# Minibinder mutations against trafficking protein particle complex subunit 2-like protein

The target is trafficking protein particle complex subunit 2-like protein from Neocallimastigaceae.

Target sequence: MSLTAALNTLTKISCVAIIGKMNNPMFIKNYSNEVDELKFHYLANISCDLIEAKINQTKYNDSYLGLLYIMEDLAVYGYLTNTKMKIIIILTISINPVKDMEMKQIFKKVHGVYSNLISNPFYDPDSRNTITSTSFIKGVDKIVNTSFQNDVSYS

Starting binder: SIEEEMKEALEELAKIFGEYPDKIPEDHRKIFADIAEDAKKTGDYAKALIKVQRLIVAQGKSPDYLEKQASEALKKGEFKKFVELIEEMILQ

Co-folded model of the target and the binder:
Amino acid sequence: MSLTAALNTLTKISCVAIIGKMNNPMFIKNYSNEVDELKFHYLANISCDLIEAKINQTKYNDSYLGLLYIMEDLAVYGYLTNTKMKIIIILTISINPVKDMEMKQIFKKVHGVYSNLISNPFYDPDSRNTITSTSFIKGVDKIVNTSFQNDVSYS
Amino acid sequence: SIEEEMKEALEELAKIFGEYPDKIPEDHRKIFADIAEDAKKTGDYAKALIKVQRLIVAQGKSPDYLEKQASEALKKGEFKKFVELIEEMILQ
Repeated sequence: MSLTAALNTLTKISCVAIIGKMNNPMFIKNYSNEVDELKFHYLANISCDLIEAKINQTKYNDSYLGLLYIMEDLAVYGYLTNTKMKIIIILTISINPVKDMEMKQIFKKVHGVYSNLISNPFYDPDSRNTITSTSFIKGVDKIVNTSFQNDVSYS
Repeated sequence: SIEEEMKEALEELAKIFGEYPDKIPEDHRKIFADIAEDAKKTGDYAKALIKVQRLIVAQGKSPDYLEKQASEALKKGEFKKFVELIEEMILQ
């Protein structure tokens, strides 16, 4: 990647994954046109190990775990809920920095959409292993589509 | 050449990462090692410098003005200034 091409790359969410307490994938959605879906499944799987390692190394009382790994053009961020559900958000790498507060807010929004889903008394408990709710998917899509909208190319 | 300047900047960053092991978490030191190895294999030093910036910003210890200055230095191709700013961010 040339420096000029790097200056024109914008930050965006490439993948959102939700992994249950038993390390079961509940939701993995690819928002990239260029990255193979199997790669995001791989990154989600190794993220579980990285989350466990980070928790064991520190006395964590914050759900936000921050940057877990950088691979190729992707930065992987982690979040652990109090129920031990893992949320993984994968970003494209861009020259514009991403603030911790901004990432924390995105994770809290995604967790909020999930919390709304499971608080619905008509939600089927058996579907909690794989999330197929259209309202949940649309909620995550909206978060993805509205994040990082203020990034600009260098000129 | 600009490519040689970026390579030299990454080499200076490697020295800085080795100088302050107590300032950089072990998992971030491993991520840096992967960034440096990838740069050697691909020759893409611009991407490597961008990844180092992401790594240090993710530590969450740096004031916003330093993060902005480092980003601007990288955008302007001021690689020596960028390295100095990254070192200052590590020392926070």

All structures and binding outcomes here come from computation rather than measurement.

## Round 1

Q: Would the A58V, G60A variant be preferred over the starting design for engaging the target?

A: No, the starting design is predicted to bind better and is kept. Binder A58 in helix 3 rests against target L67, while the binder's loop residue G60 grazes target D100. The variant cannot be placed reliably. Valine may crowd the interface, or the loop may need glycine's flexibility.

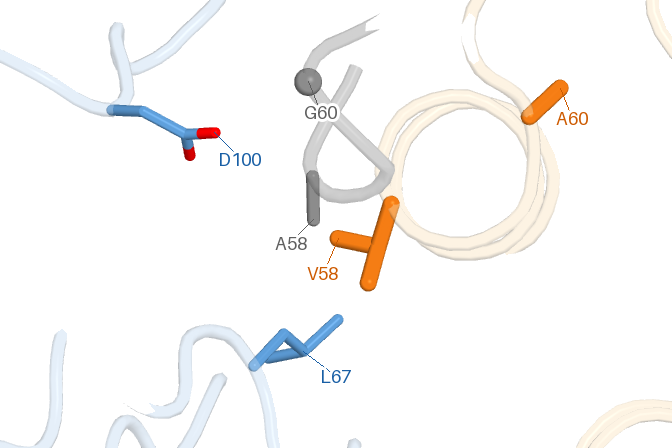
A58V and G60A near target L67 and D100, with old side chains gray, new ones orange and target residues blue. Throughout, dashed lines are the polar contacts of just the one model drawn; the text counts only contacts that most of the models share.

## Round 2

Q: Does I31L with D44E favour binding or disfavour it?

A: The prediction strongly disfavours it, so both mutations are dropped. Binder I31 in helix 2 meets target I70, and binder D44, in a loop, hydrogen-bonds to the backbone of target M1. No dependable complex emerges. Both changes conserve chemistry, suggesting that shape or reach matters at one or both sites.

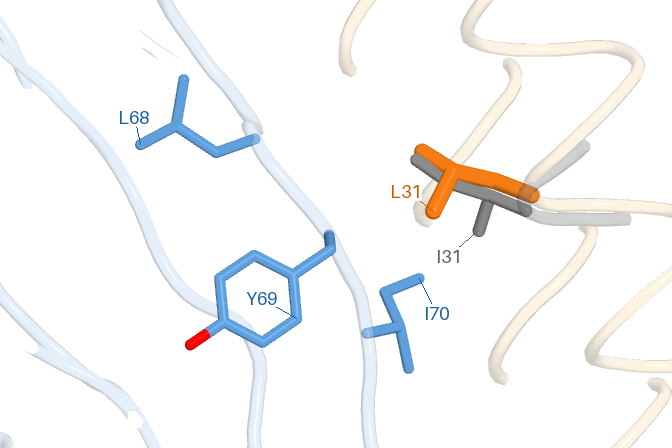
I31L beside target L68, Y69 and I70.

## Round 3

Q: Can A58K with E67Q be regarded as beneficial for engagement of the target?

A: No, the pair is predicted to be highly detrimental and is discarded. Lysine puts a long, charged side chain where binder A58 meets target L67. In helix 4, glutamine removes the charge that binder E67 uses to pair with target K99. The variant's placement is uncertain, and either change could be responsible.

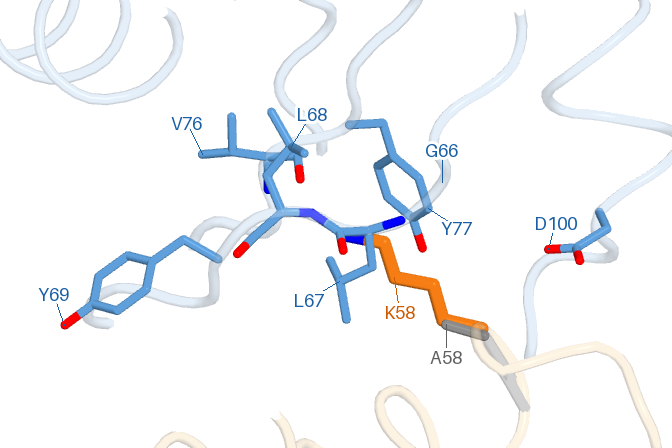
A58K laid onto the earlier design's pose, near target L67, Y77 and D100.

## Round 4

Q: What happens to binding of the target when the binder carries K51Q and R54Q?

A: Predicted binding improves greatly, making this the best design so far. In helix 3, binder Q51 preserves lysine's contact with target I70 and its hydrogen bond to the target E72 backbone. Binder Q54, like arginine, hydrogen-bonds to target Y77 and touches V98. However, its backbone bond moves from target S94 to V98, and it leaves target I70 for I93 and P97.

Binder Q53 also gains contact with target P97, while binder K47 trades its salt bridge to target D73 for contact with E72. Shorter, neutral amides may suit this partly nonpolar surface by supplying hydrogen bonds without burying charge, though neither mutation is tested alone.

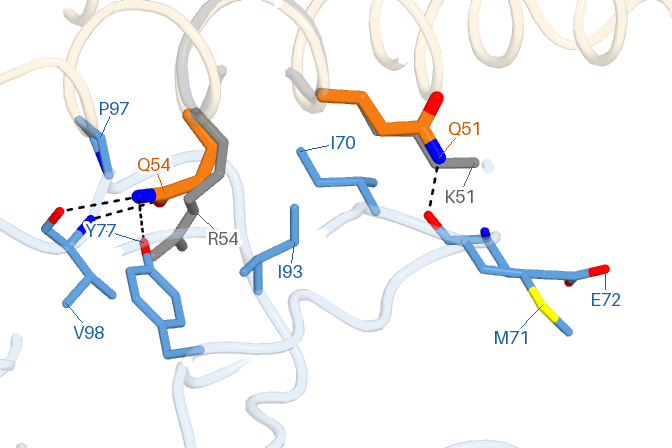
R54Q and K51Q among target I70, E72, Y77, I93, P97 and V98.

## Round 5

Q: Do E3Q, E67I and L85N reduce the binder's affinity for the target?

A: No, predicted affinity increases, and all three are carried forward. Binder E67 by now only brushes target K99, whereas isoleucine lies against both target P97 and K99. Binder positions 3 (helix 1) and 85 (helix 5) make no lasting target contact before or after. Nonpolar packing against the proline ring and lysine's hydrocarbon stem is a plausible source of the gain, but it is not isolated.

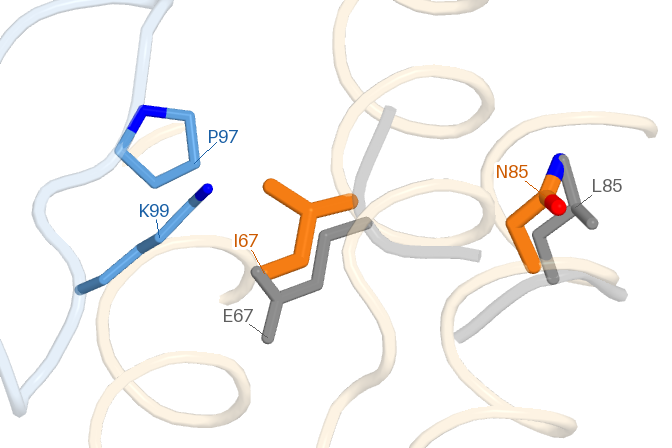
E67I and L85N, shown with target P97 and K99.

## Round 6

Q: Would the A46L, S71T variant be preferred over the best design so far?

A: Yes, it is predicted to bind better and becomes the best design so far. Binder L46 in helix 3 retains alanine's contact with target L3 while offering more hydrophobic surface. In helix 4, binder S71 hydrogen-bonds to target N96 and the I95 backbone, whereas threonine leans on target P97. Better packing at either site may outweigh the lost bonds.

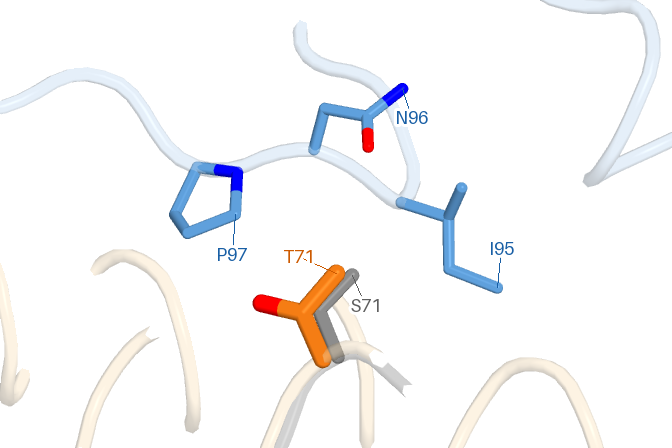
S71T beside target I95, N96 and P97.

## Round 7

Q: Do D44E, Q54H and G60A favour binding or disfavour it?

A: They disfavour it in the prediction, and none is kept. Binder H54 still touches target I93 and P97, but swaps glutamine's hydrogen bonds to target Y77 and V98 for one to the S94 backbone. Binder E44 lets go of target M1, and binder A60 loses a faint contact with target D100. Histidine's rigid ring may be unable to reproduce glutamine's bonding geometry, although the other mutations could contribute.

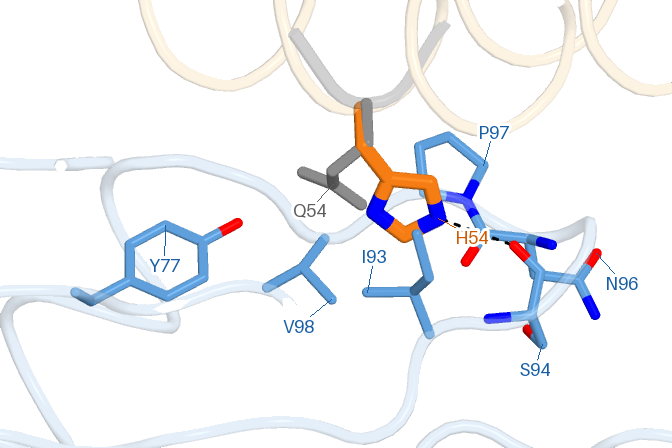
Q54H among target Y77, I93, S94, P97 and V98.

## Round 8

Q: Can D44N with E88L be regarded as beneficial for engagement of the target?

A: No, the pair is predicted to be inconsequential and is not adopted. Binder N44 only skims target M1, losing aspartate's hydrogen bond. Binder position 88 in helix 5 has no stable target partner in either form. The bond to target M1 therefore looks dispensable.

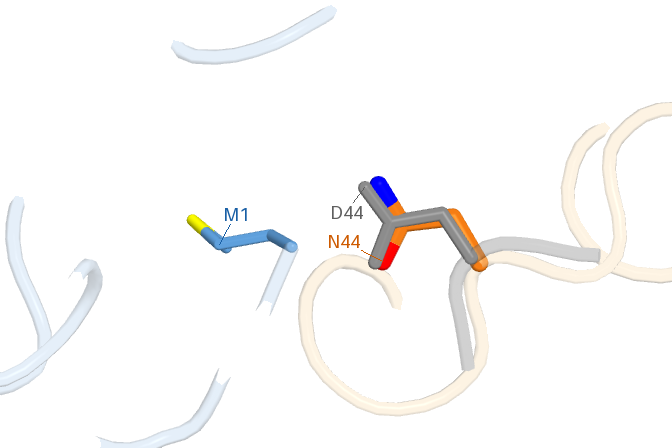
D44N next to target M1.

## Round 9

Q: What happens to binding when the binder carries E37K and K68E?

A: Predicted binding stays about level, so the best design so far stands. These charge reversals sit in binder helices 2 and 4. Neither position engages the target steadily before or after, which probably explains the tolerance.

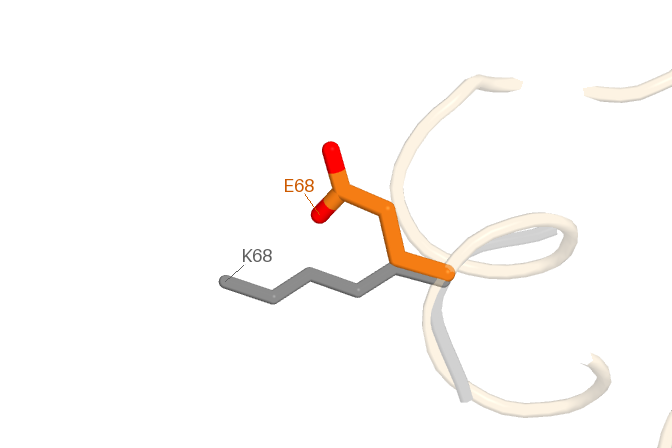
K68E, with no target residue close enough to be drawn.

## Round 10

Q: Do E8P and D44N reduce the binder's affinity for the target?

A: No, computed affinity seems steady, and neither is retained. Binder N44 again loosens the hold on target M1, which binder L46 now touches. Proline often disrupts helices, but at binder position 8 in helix 1, outside the interface, it shows no evident cost.

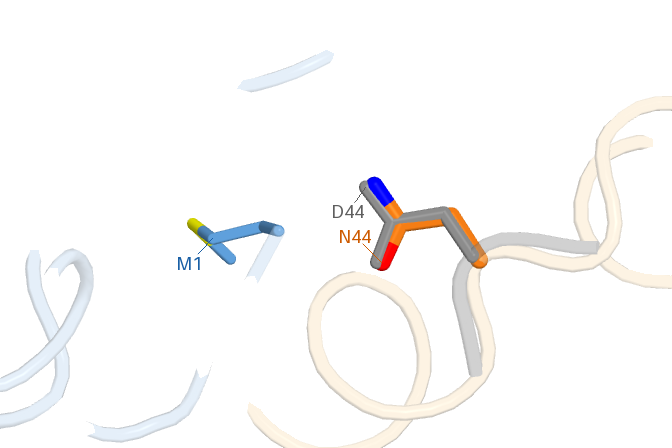
D44N alongside target M1.

## Round 11

Q: Would the D27I, L46Q, L74M variant be preferred over the best design so far?

A: No, the best design so far is predicted to bind far better and stays. In helix 2, binder D27 forms a salt bridge with target K54, whereas isoleucine merely grazes target L68. Binder Q46 sets a polar amide against nonpolar target L3 and A6, and binder M74 in helix 4 maintains contact with target I95. Binder D44 and K47 also release target M1. The lost charge pair and the polar mismatch are both plausible causes.

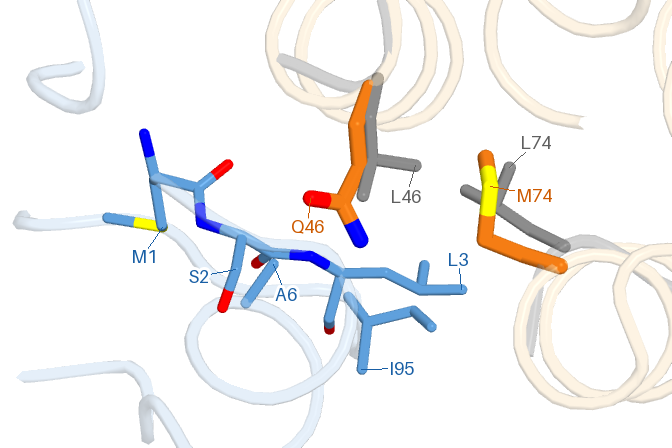
L46Q and L74M near target M1, L3, A6 and I95.

## Round 12

Q: Does K47E with T71I favour binding or disfavour it?

A: Neither, the prediction suggests, and the pair is set aside. Binder E47 in helix 3 keeps contact with target E72 but loses M1. Binder I71 sits against target P97 as threonine does, and binder K75 loses its hydrogen bond to target N96. Added packing, from binder V57 to target K99 and binder I67 to target P97, may offset these losses.

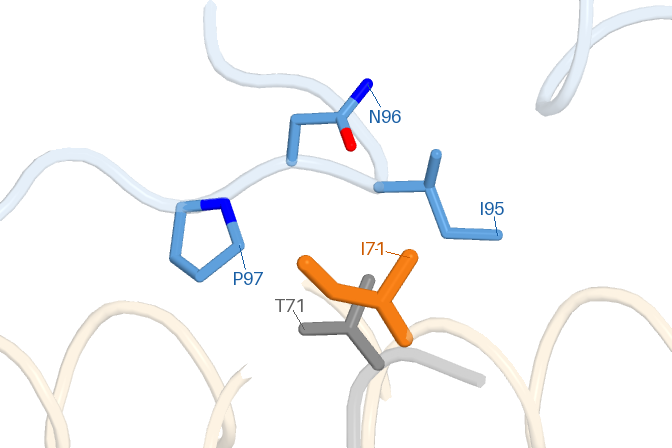
T71I beside target I95, N96 and P97.

## Round 13

Q: Can L46F with A58R be regarded as beneficial for engagement of the target?

A: No, its modelled effect is severely detrimental, and both are dropped. Binder L46 and A58 meet target L3 and L67, respectively, and enlarging both leaves no trustworthy arrangement. Crowding is a reasonable guess, consistent with the earlier variants carrying larger residues at binder position 58.

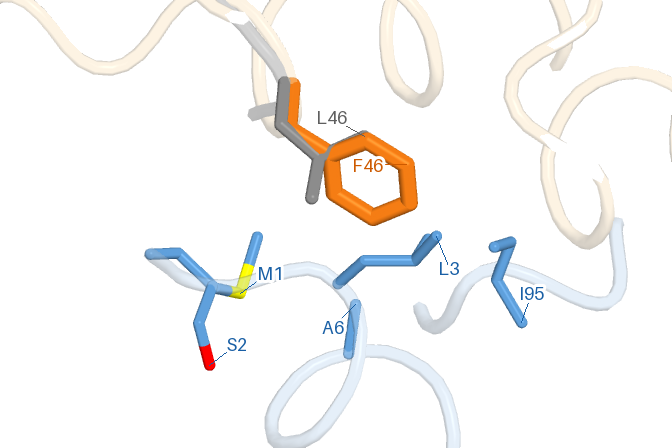
L46F laid onto the earlier design's pose, near target M1, L3, A6 and I95.

## Round 14

Q: What happens to binding when the binder carries L46Y, K47P and Q53L?

A: Predicted binding deteriorates sharply, so none is kept. All three lie in helix 3, where binder L46 meets target L3, binder K47 meets target M1 and E72, and binder Q53 hydrogen-bonds to the target I95 backbone. The new contacts cannot be established. Tyrosine adds bulk, proline may distort the helix, and leucine's side chain cannot form that bond.

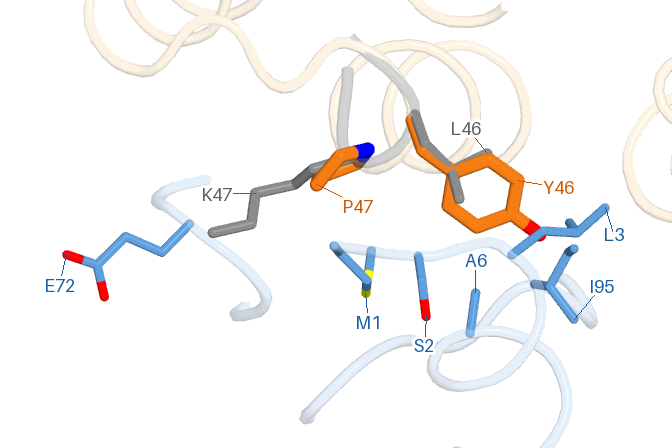
L46Y and K47P laid onto the earlier design's pose, near target M1, L3 and E72.

## Round 15

Q: Do I31T, D34R and A58V reduce the binder's affinity for the target?

A: Yes, predicted affinity falls steeply, and the variant is discarded. Binder T31 loses isoleucine's hydrophobic contact with target I70. Also in helix 2, binder R34 turns a glancing contact with target Y69 into a fuller one and hydrogen-bonds to the target I70 backbone. Binder V58 touches target Y77 as well as L67. More contacts need not mean a better fit: lost packing at binder position 31 or crowding at 58 may dominate.

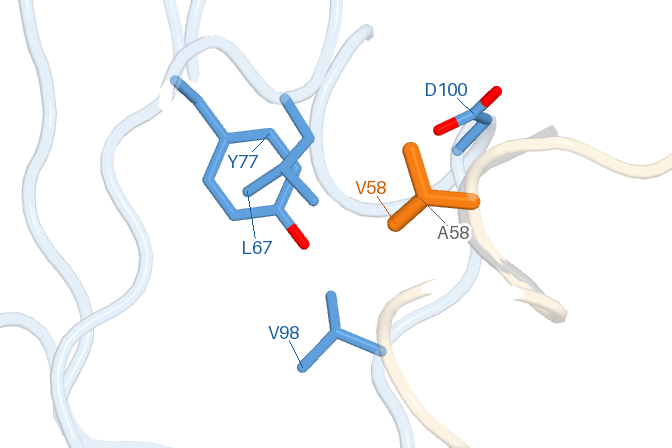
A58V among target L67, Y77, V98 and D100.

## Round 16

Q: Would the I50L, L74G variant be preferred over the best design so far?

A: No, it is expected to bind far worse and is dropped. Binder L50 in helix 3 still contacts target I95. Binder L74 also covers that residue, but glycine scarcely reaches it, and binder T71 parts from target P97. Glycine probably leaves a hydrophobic gap and may loosen helix 4, though I50L could share the blame.

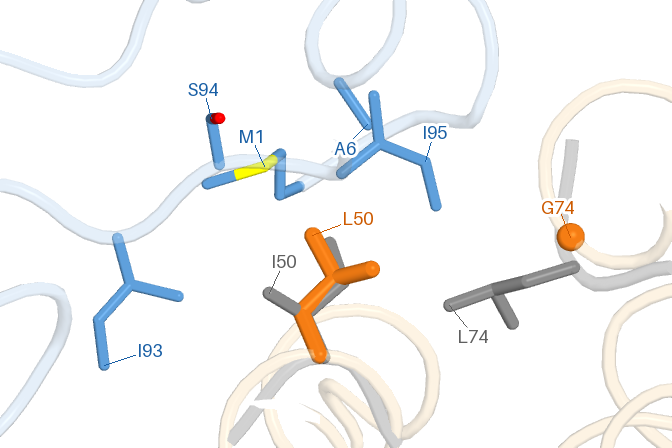
I50L and L74G near target A6, I93, S94 and I95.

## Round 17

Q: Do D44I, K47V and Q51T favour binding or disfavour it?

A: They are predicted to disfavour it heavily, and none is adopted. The replaced binder residues touch target M1, I70 and E72, with hydrogen bonds to the M1 and E72 backbones. The variant has no convincing bound position. Threonine may be too short to replace binder Q51, and two new beta-branched residues could destabilize helix 3.

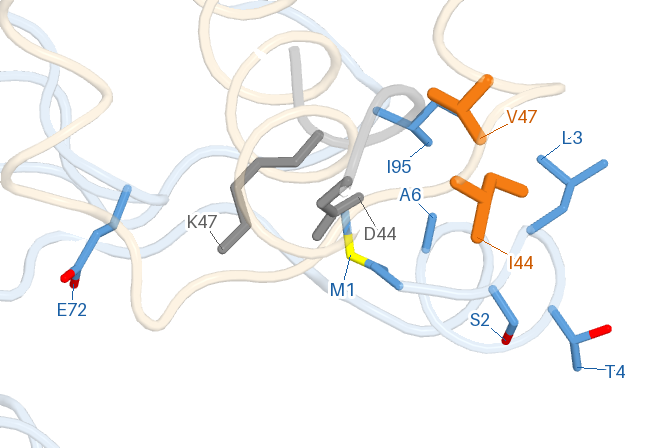
D44I and K47V laid onto the earlier design's pose, near target M1, S2, L3 and E72.

## Round 18

Q: Can I35M with Q54E be regarded as beneficial for engagement of the target?

A: No, the pair is computed to be highly detrimental and is discarded. Binder I35 in helix 2 only brushes target I70, while binder Q54 hydrogen-bonds to target Y77 and the V98 backbone. No reliable complex is available to explain the decline. Glutamate has glutamine's shape but lacks its hydrogen-bond donor, and its charge may be costly beside nonpolar target I93, P97 and V98. An effect of methionine cannot be excluded.

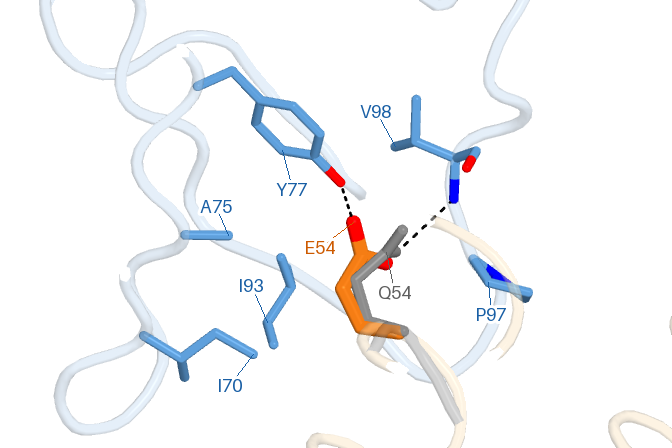
Q54E among target I70, Y77, I93, P97 and V98.

## The resulting design

The overall best is the round 6 design, carrying E3Q, A46L, K51Q, R54Q, E67I, S71T and L85N. It is predicted to bind far better than the start, with a confidently modelled interface.

Final binder: SIQEEMKEALEELAKIFGEYPDKIPEDHRKIFADIAEDAKKTGDYLKALIQVQQLIVAQGKSPDYLIKQATEALKKGEFKKFVENIEEMILQ

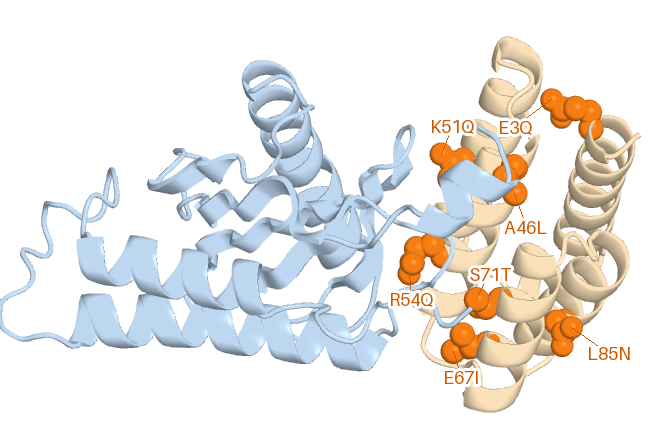
The whole final complex, with the target pale blue, the binder pale orange and side chains that differ from the start as orange spheres.

## What this target wants from a binder

The predictions favour neutral hydrogen-bonding side chains along binder helix 3. Glutamines at 51, 53 and 54 reach the target backbone at E72, I95 and V98, respectively, and the last also bonds to target Y77.

Around them, the models favour nonpolar packing: binder I31 on target I70, binder L46 on target L3, binder I50 and L74 on target I95, binder V57 and T71 on target P97, and binder I67 on target K99. Facing target L67, binder position 58 seems best left as alanine. The preferred design also keeps salt bridges from binder D27 and D64 to target K54 and K99, respectively.

On the binder, the predictions argue against larger residues at 58, histidine or glutamate at 54, aromatic or polar residues at 46, glycine at 74, proline in helix 3, and replacing D27 or I31. Each warning is an inference from combined mutations. Asparagine at 44, isoleucine at 71 and charge reversals at 37, 47 and 68 appear tolerated, but bring no predicted gain in the combinations tried.